# A three-helix minibinder against bacterial ATP-dependent Clp protease

The starting design is a 67-residue minibinder that lays three helices against a bacterial ATP-dependent Clp protease.

Target sequence: MVVLAQEEARTLNHNYIGTEHILLGLVHEGEGVAAKALESLGVSPEGVRRQVEEIIGRGDQDSPSGNIPFTPRGKKVLELSLREALQLGHNYIGTEHILLGLIREAEGVAAQVLVKLDADLDRVRREVNRLISDSGEGPEPAEAGARPQAATATTLTSSGPTSPRAPASPSSTR

Starting binder: SDDDIFDKVPLEENKKILFDFVELNRRYFLERSGDPEAAEEYAELLREVARDILERIKKRKERKKQQ

Predicted structure:
């Protein structure tokens, strides 16, 4: 994602990475938790990109060939993202943490866009939390839960119906 | 604001937490991307963020204790 934010700044001929570029990177990535949370709230990648580009336009000068520096607000977003990850006990900063950081930062272009698209903090946090706890995936109570140790009943599997499907659709397996 | 997570522990422990977290994120990024140079660039960015956090925490704690 950070690499994509820099790419977005280069594409717009900016010599800085602001909150808007971070947001564009999130939607460009497309497969992360943040993009999925925004999609489930009705916020399309194209809508985000259009709103951002309408506000900031393109720069008149080439971006630096090396690393493009983050603005103070961009760094604040990264700090808030790090805080979100640490508060959740996660060992990584994912797109979900960065999205929450964007909304908590609240003053930059990204926050303005998200508010305009009705992605407020409570709605986004709830959706992110739902997606994160999807390690258990889905409301399918088919988590057989039979044995919390690794060998769930499902390894037994697949005999007949038990895979009755019931446990079924293990699809999720996590 | 949300200085509670870092204000609850000593500064040296915050330093360890932050830089250990940066290294974990470097490894996580490397695992996903397969790109060592991009992973190091990301780690360097996170180190910059961590240093800024630590500096603000250090000054805040020193000011409170010395006043």
């Amino acid at each position: 994602m950070v690499v994509l934010a820099q790419e977005e700044a280069r594409t717009l001929n900016h010599n800085y990475i602001g909150t808007e570029h971070i947001l564009l990177g999130l939607v460009h990535e497309g497969e992360g938790v943040a993009a999925k949370a925004l999609e489930s709230l009705g916020v399309s990648p194209e809508g985000v990109r259009r709103q951002v580009e309408e506000i900031i336009g393109r720069g008149d000068q080439d971006s630096p060939s090396g690393n493009i520096p983050f603005t103070p607000r961009g760094k604040k977003v990264l700090e808030l993202s790090l805080r979100e990850a640490l508060q959740l006990g996660h060992n990584y900063i994912g797109t979900e943490h960065i999205l929450l950081g964007l909304i908590r930062e609240a003053e930059g272009v990204a926050a303005q866009v998200l508010v305009k698209l009705d992605a407020d903090l409570d709605r986004v946090r709830r959706e992110v939390n739902r997606l994160i706890s999807d390690s258990g995936e889905g409301p399918e109570p088919a988590e057989a839960g039979a044995r919390p140790q690794a060998a769930t009943a499902t390894t037994l599997t697949s005999s007949g119906p038990t895979s009755p499907r019931a446990p079924a659709s293990p699809s999720s397996t996590r | 604001s949300d200085d509670d997570i870092f204000d609850k522990v000593p500064l040296e422990e915050n330093k360890k937490i932050l830089f250990d977290f940066v290294e974990l994120n470097r490894r996580y990024f490397l695992e996903r991307s397969g790109d060592p140079e991009a992973a190091e660039e990301y780690a360097e960015l996170l180190r910059e963020v961590a240093r800024d956090i630590l500096e603000r925490i250090k000054k805040r704690k020193e000011r409170k204790k010395q006043q």

On binder helix 1, Ile5 and Phe6 cover target Arg83, Leu86 and Gln87. Helix 2 sets Phe21 between that target helix and a loop, whose backbone is hydrogen-bonded by binder Asn25. Helix 3 adds hydrophobic contacts and salt bridges to target Lys75 and Glu79.

Every structure and outcome here comes from computation, and none from a laboratory measurement. Residues belong to the binder unless marked as the target's.

## Helix 3 and its neighbours

Q: Leu45 lies against target Val2, Phe70 and Leu78, Ile53 meets target Glu79, and Asp2 has no lasting contact. Would swapping the starting design for the D2Q, L45Q, I53E mutant improve predicted binding?

A: No, it is a lateral change, so the start remains the running best. In a different pose, Gln45 hydrogen-bonds to the backbone of target Ile68, while Glu53 sits against the like-charged target Glu79. The new bond may offset lost packing and repulsion.

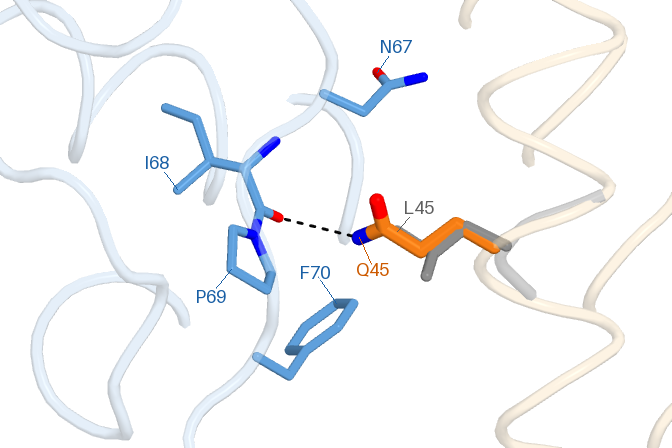
L45Q near target Ile68 and Phe70, with the old side chain gray, the new one orange and target residues blue. Only one of the repeated predictions is pictured each time, with dashes for its possible hydrogen bonds; some don't hold up in repeat predictions, and the text doesn't count them.

Q: Leu24 on helix 2 touches target Asn91, and Leu46 on helix 3 touches target Ile93. Is the L24I, L46H mutant expected to bind worse?

A: Yes, far worse, and it is dropped. Ile24 keeps its contact, but His46 only grazes target Val2 and Ile93, and Arg56 nears the like-charged target Lys76. A polar ring in a hydrophobic spot is the likelier cause, though neither replacement is tested alone.

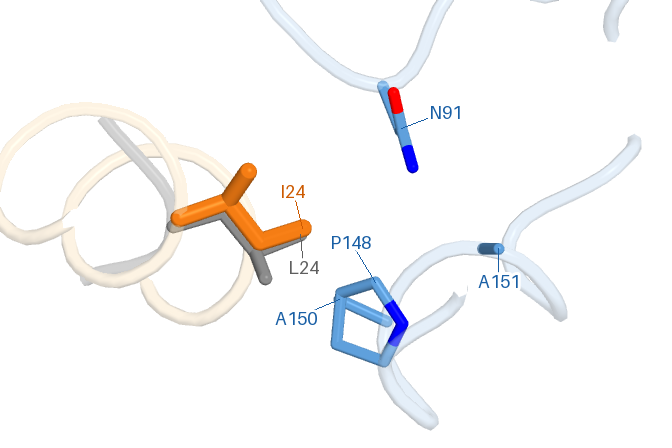
L24I beside target Asn91, Pro148, Ala150 and Ala151.

Q: Arg56 on helix 3 forms a salt bridge with target Glu79. If only mutants with better predicted binding qualify, does R56E?

A: It doesn't; predicted binding is flat, and Arg56 stays. Glu56 faces the negative target Glu79 but pairs with target Arg83, so the effects plausibly cancel.

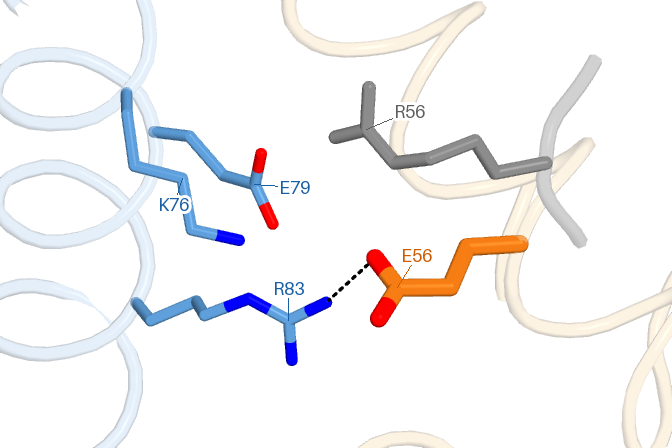
R56E among target Lys76, Glu79 and Arg83.

## The helix 1 patch and the interface edges

Q: Asp2 is free, Asp4 pairs with target Arg83, and Tyr42 on helix 3 rests on target Val2. Would the D2Q, D4S, Y42F mutant improve on the running best?

A: No, it is a predicted setback. Gln2 hydrogen-bonds to target Arg104, Phe42 keeps its contact, and Asp3 takes over the salt bridge that Ser4 cannot make. Phe6, Leu18 and Leu24 all lose packing, which may outweigh those polar gains.

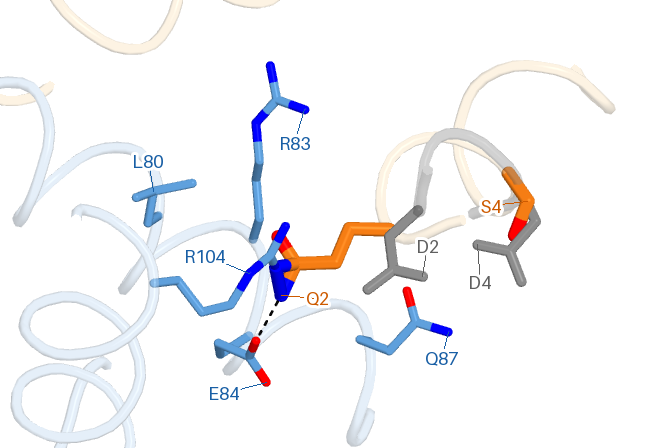
D2Q and D4S near target Arg83, Gln87 and Arg104.

Q: Glu41 on helix 3 just brushes target Asn67. Is the E41N mutant predicted to bind worse?

A: No, better, and it becomes the running best. The pose shifts, yet Asn41 makes the same glancing contact. Removing a negative charge may help, but the contacts do not explain the gain.

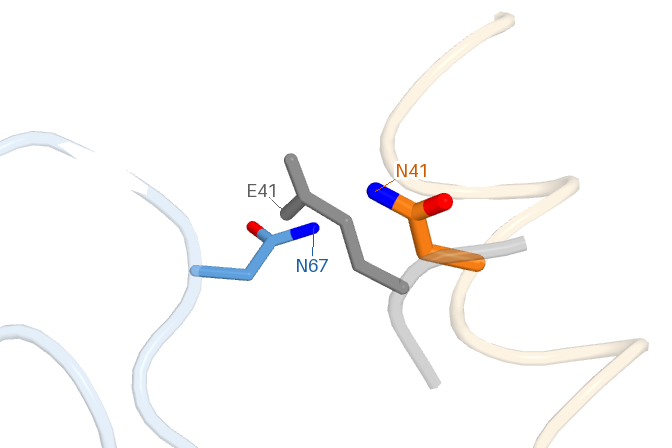
E41N beside target Asn67.

Q: Ile5 now rests on target Gln87, Phe6 covers target Arg83 and Leu86, and Asn41 skims target Asn67. Does the I5T, F6I, N41S mutant qualify as an improvement?

A: It doesn't; predicted binding falls sharply. Thr5 and Ser41 add hydrogen bonds to those same partners, Ile6 keeps both contacts, and new salt bridges appear. However, Asn25 and Leu46 stop packing against target Tyr92 and Ile93, respectively. Polar gains at the edge may be poor compensation for a looser centre.

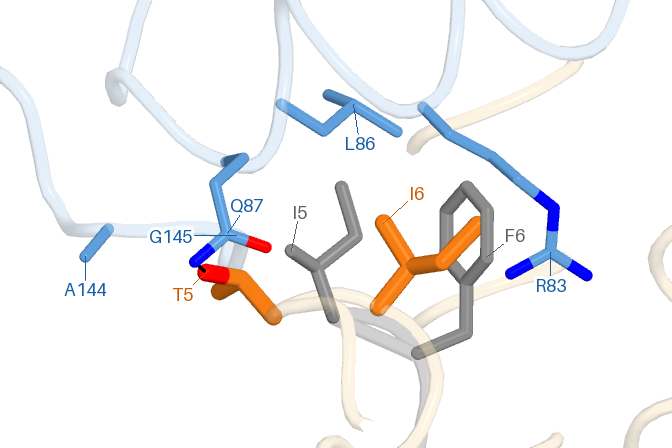
I5T and F6I near target Arg83, Leu86 and Gln87.

Q: On helix 2, Leu18 meets target Leu82, while Arg32 has no stable partner. Would switching to the L18F, R32N mutant help?

A: No, modelled binding suffers. Phe18 reaches both target Leu82 and Leu86, and Asn32 stays free. The bulkier ring may force the accompanying shift in pose, although an effect of Asn32 cannot be excluded.

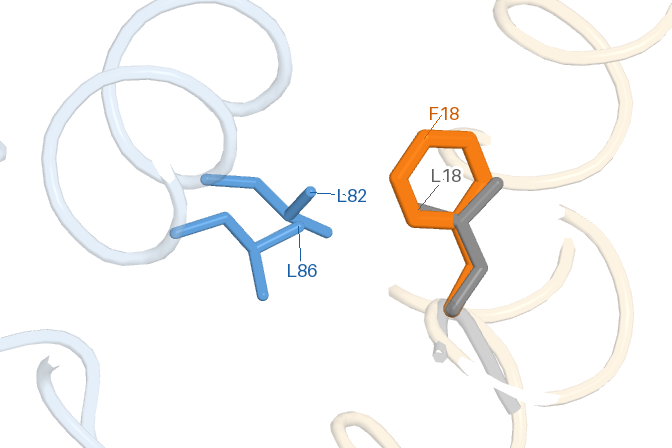
L18F beside target Leu82 and Leu86.

Q: On helix 1, Ile5 leans on target Gln87 and Lys8 makes no lasting contact. Is the I5K, K8N mutant expected to bind worse?

A: Yes, worse, so the running best still carries only E41N. Lys5 hardly reaches target Gln87, and Asn8 is unengaged. Asp3 and Ile53 gain contact with target Arg83, but Phe6 loses it, and Leu18 leaves target Leu82. A flexible, charged side chain at position 5 may seat the helix less well.

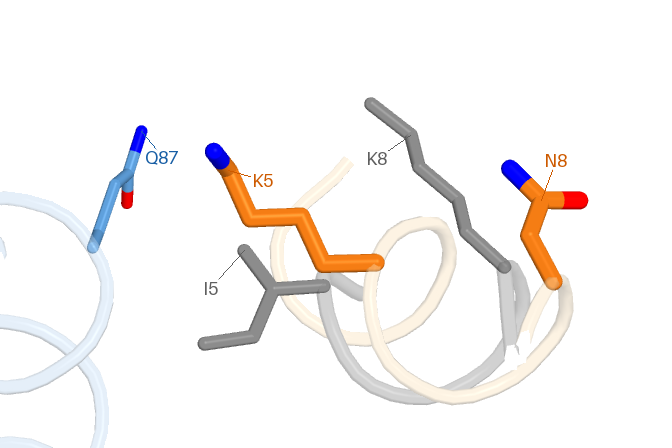
I5K and K8N with target Gln87.

## The target loop and the adjoining helix

Q: On helix 2, Tyr28 lies against target Tyr92, and Arg32 remains free. Does the Y28H, R32E mutant qualify by raising predicted binding?

A: It qualifies; predicted binding goes up, and both replacements are carried forward. The smaller His28 ring still meets target Tyr92, while Glu32 finds no partner. In the shifted pose, Glu48 presses against target Lys75 and Leu46 leaves target Ile93. A better overall seating is plausible, but neither replacement can claim the credit alone.

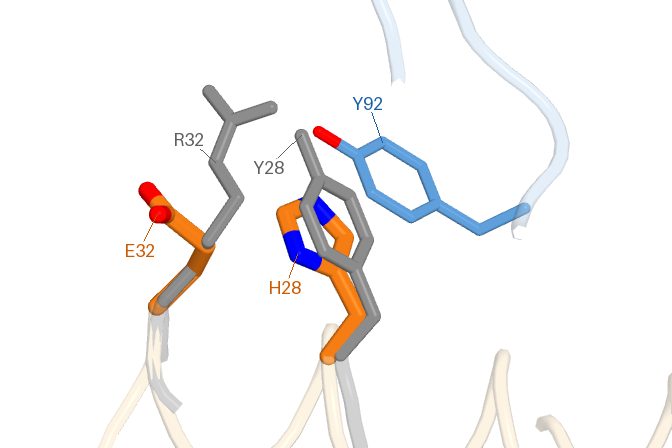
Y28H and R32E with target Tyr92.

Q: His28 touches target Tyr92, and Leu45 on helix 3 now nestles among target Phe70, Lys75 and Leu78. Would trading the running best for the H28R, L45I mutant be an improvement?

A: No, it is a computed setback. Arg28 adds a hydrogen bond to target Tyr92, but Ile45 retains only target Phe70. Isoleucine's branching may fit this hollow poorly. That is uncertain, since the earlier Gln45 mutant gave up this packing without a net loss, albeit in another pose.

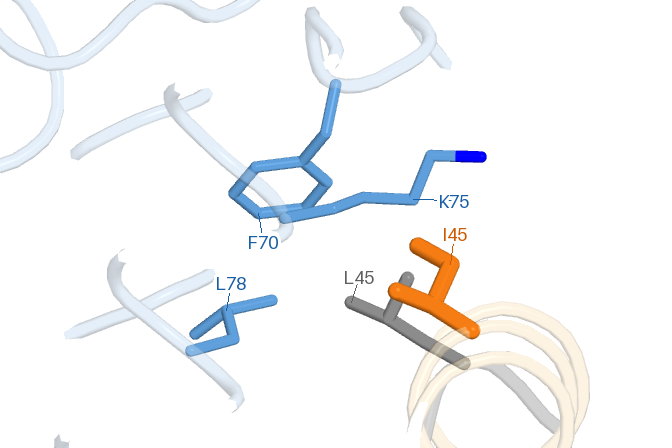
L45I among target Phe70, Lys75 and Leu78.

Q: On helix 2, Ile17 meets target Leu86 and Phe29 meets target Val3. Phe21 spans target Leu82, Ala85, Leu86, Asn91, Tyr92 and Ile93. Is the I17R, F21V, F29L mutant predicted to bind worse?

A: Yes, worse. Arg17 hydrogen-bonds to the backbone of target Leu86, but Val21 no longer reaches target Ala85 or Leu86, and Leu29 only grazes its partner. Asn25 and His28 also lose their packing against target Tyr92. Smaller side chains probably leave the site underfilled.

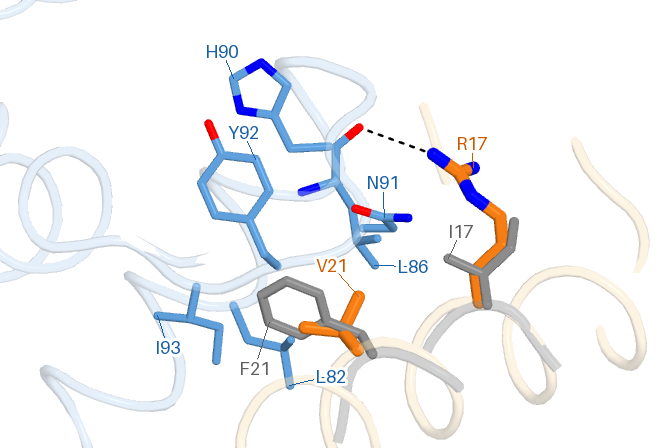
F21V and I17R near target Leu82, Leu86 and the His90 to Ile93 loop.

Q: On helix 3, Asn41 brushes target Asn67, while Glu48 both lies against target Lys75 and forms a salt bridge with it. Does the N41L, E48P mutant earn a place?

A: It doesn't; predicted binding drops steeply. Leu41 remains peripheral, Pro48 loses hold of the target, and Phe6, Leu18 and Leu24 shed contacts. Proline removes the charge and lacks the backbone hydrogen-bond donor a helix relies on, making it the likelier cause.

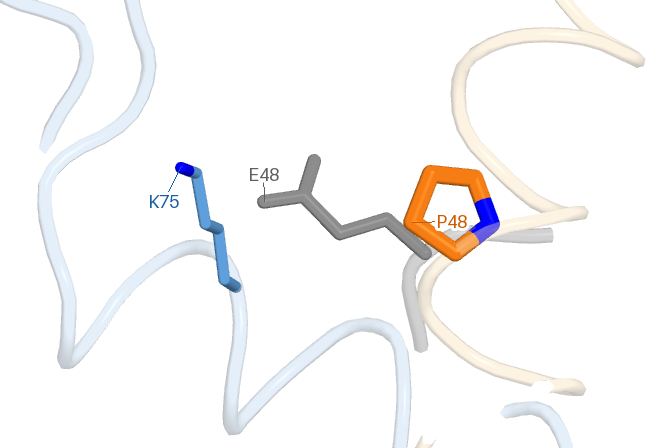
E48P beside target Lys75.

## Around target Arg83 and the rim

Q: Ile5 now only skims target Arg83, Leu86 and Gln87, while Phe6 covers the first two. Would adopting the I5T, F6S mutant improve predicted binding?

A: No, it is a setback. Neither new residue holds a contact, Asp4 loses its salt bridge, and Leu24 leaves target Asn91. Small polar side chains seem unable to keep helix 1 on this patch.

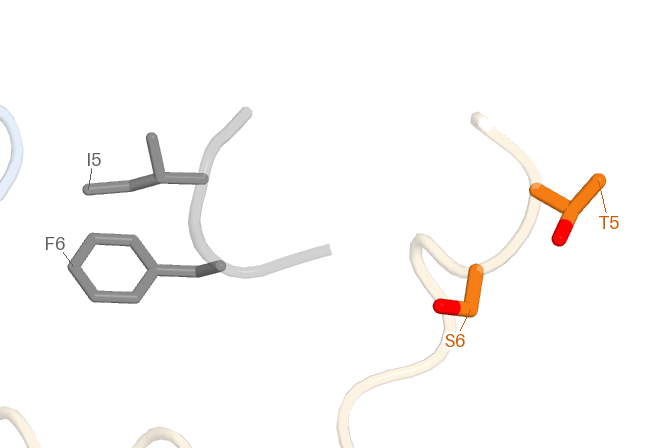
F6S and I5T, with no target residue near enough to draw.

Q: Asp2 on helix 1 is free, Phe29 on helix 2 touches target Val3, and Ile53 on helix 3 touches target Glu79. Is the D2I, F29Y, I53M mutant expected to bind worse?

A: No, better, and all three replacements join the running best. As the pose shifts, Ile2 takes over target Arg83 and Leu86 from Phe6, and Asp3 inherits Asp4's salt bridge. Met53 stretches across target Glu79, Leu82 and Arg83, while Tyr29 only brushes target Val3. Broader nonpolar coverage of the target helix probably helps, though no single replacement is isolated.

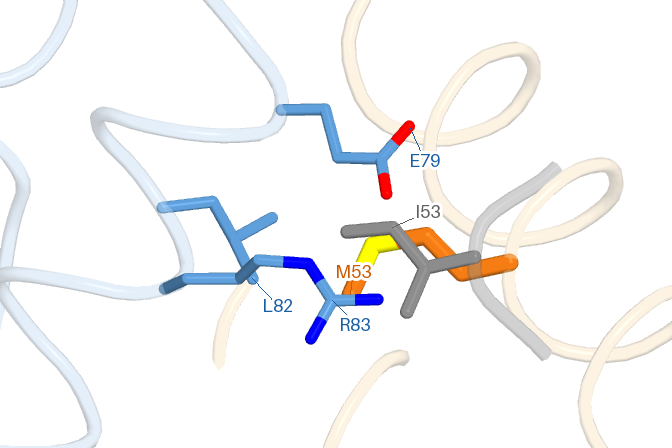
I53M against target Glu79, Leu82 and Arg83.

Q: Asp20 on helix 2 has no consistent target partner. Does D20E qualify as a gain?

A: It doesn't; modelled binding is flat, and Asp20 stays. The pose shifts, but Glu20 is equally unengaged. Lengthening an unpaired side chain while keeping its charge probably matters little.

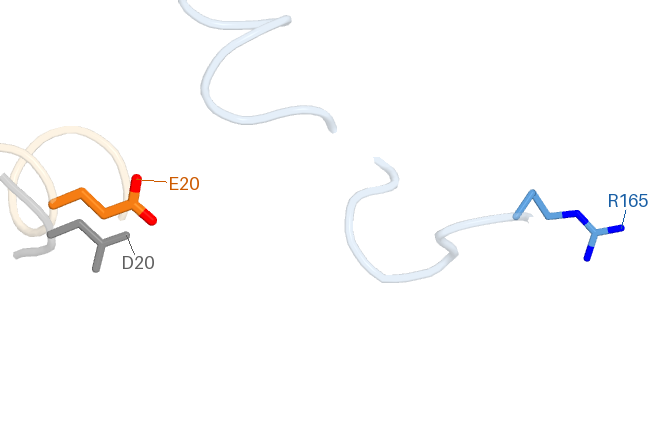
D20E with target Arg165.

## The whole interface

The best design carries D2I, Y28H, F29Y, R32E, E41N and I53M. Its interface is modelled with confidence, and it is predicted to bind far better than the start.

Final binder: SIDDIFDKVPLEENKKILFDFVELNRRHYLEESGDPEAAENYAELLREVARDMLERIKKRKERKKQQ

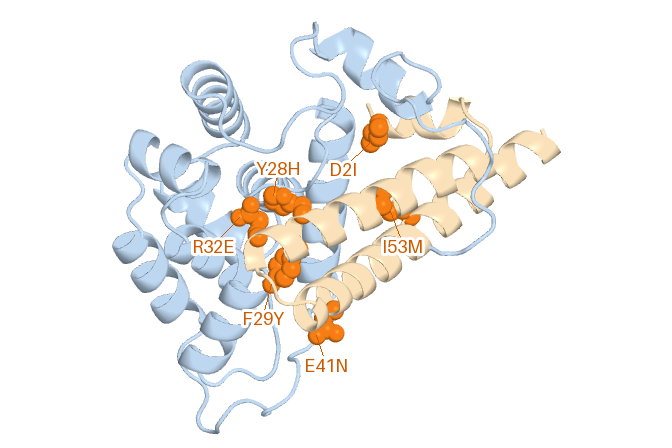
The final complex, with the target pale blue, the binder pale orange and side chains that differ from the start as orange spheres.

The predictions favor a large hydrophobic ring at position 21, between the target helix and loop, with Leu24, Asn25 and His28 holding target Asn91 to Ile93. They also favor nonpolar coverage of target Leu82, Arg83 and Leu86, here supplied by Ile2 and Met53 alongside Phe21. Tyr42, Leu45 and Val49 extend the packing along helix 3. Asp3, Glu48 and Arg56 pair with target Arg83, Lys75 and Glu79, respectively, although position 56 tolerates charge reversal. Position 41 does better with asparagine than glutamate.

Judging from mutants with several replacements, the predictions disfavor proline at 48, histidine at 46, extra bulk at 18, a small residue at 21 and polar residues at 5 and 6. Added hydrogen bonds generally do not bring a predicted gain when packing is lost elsewhere.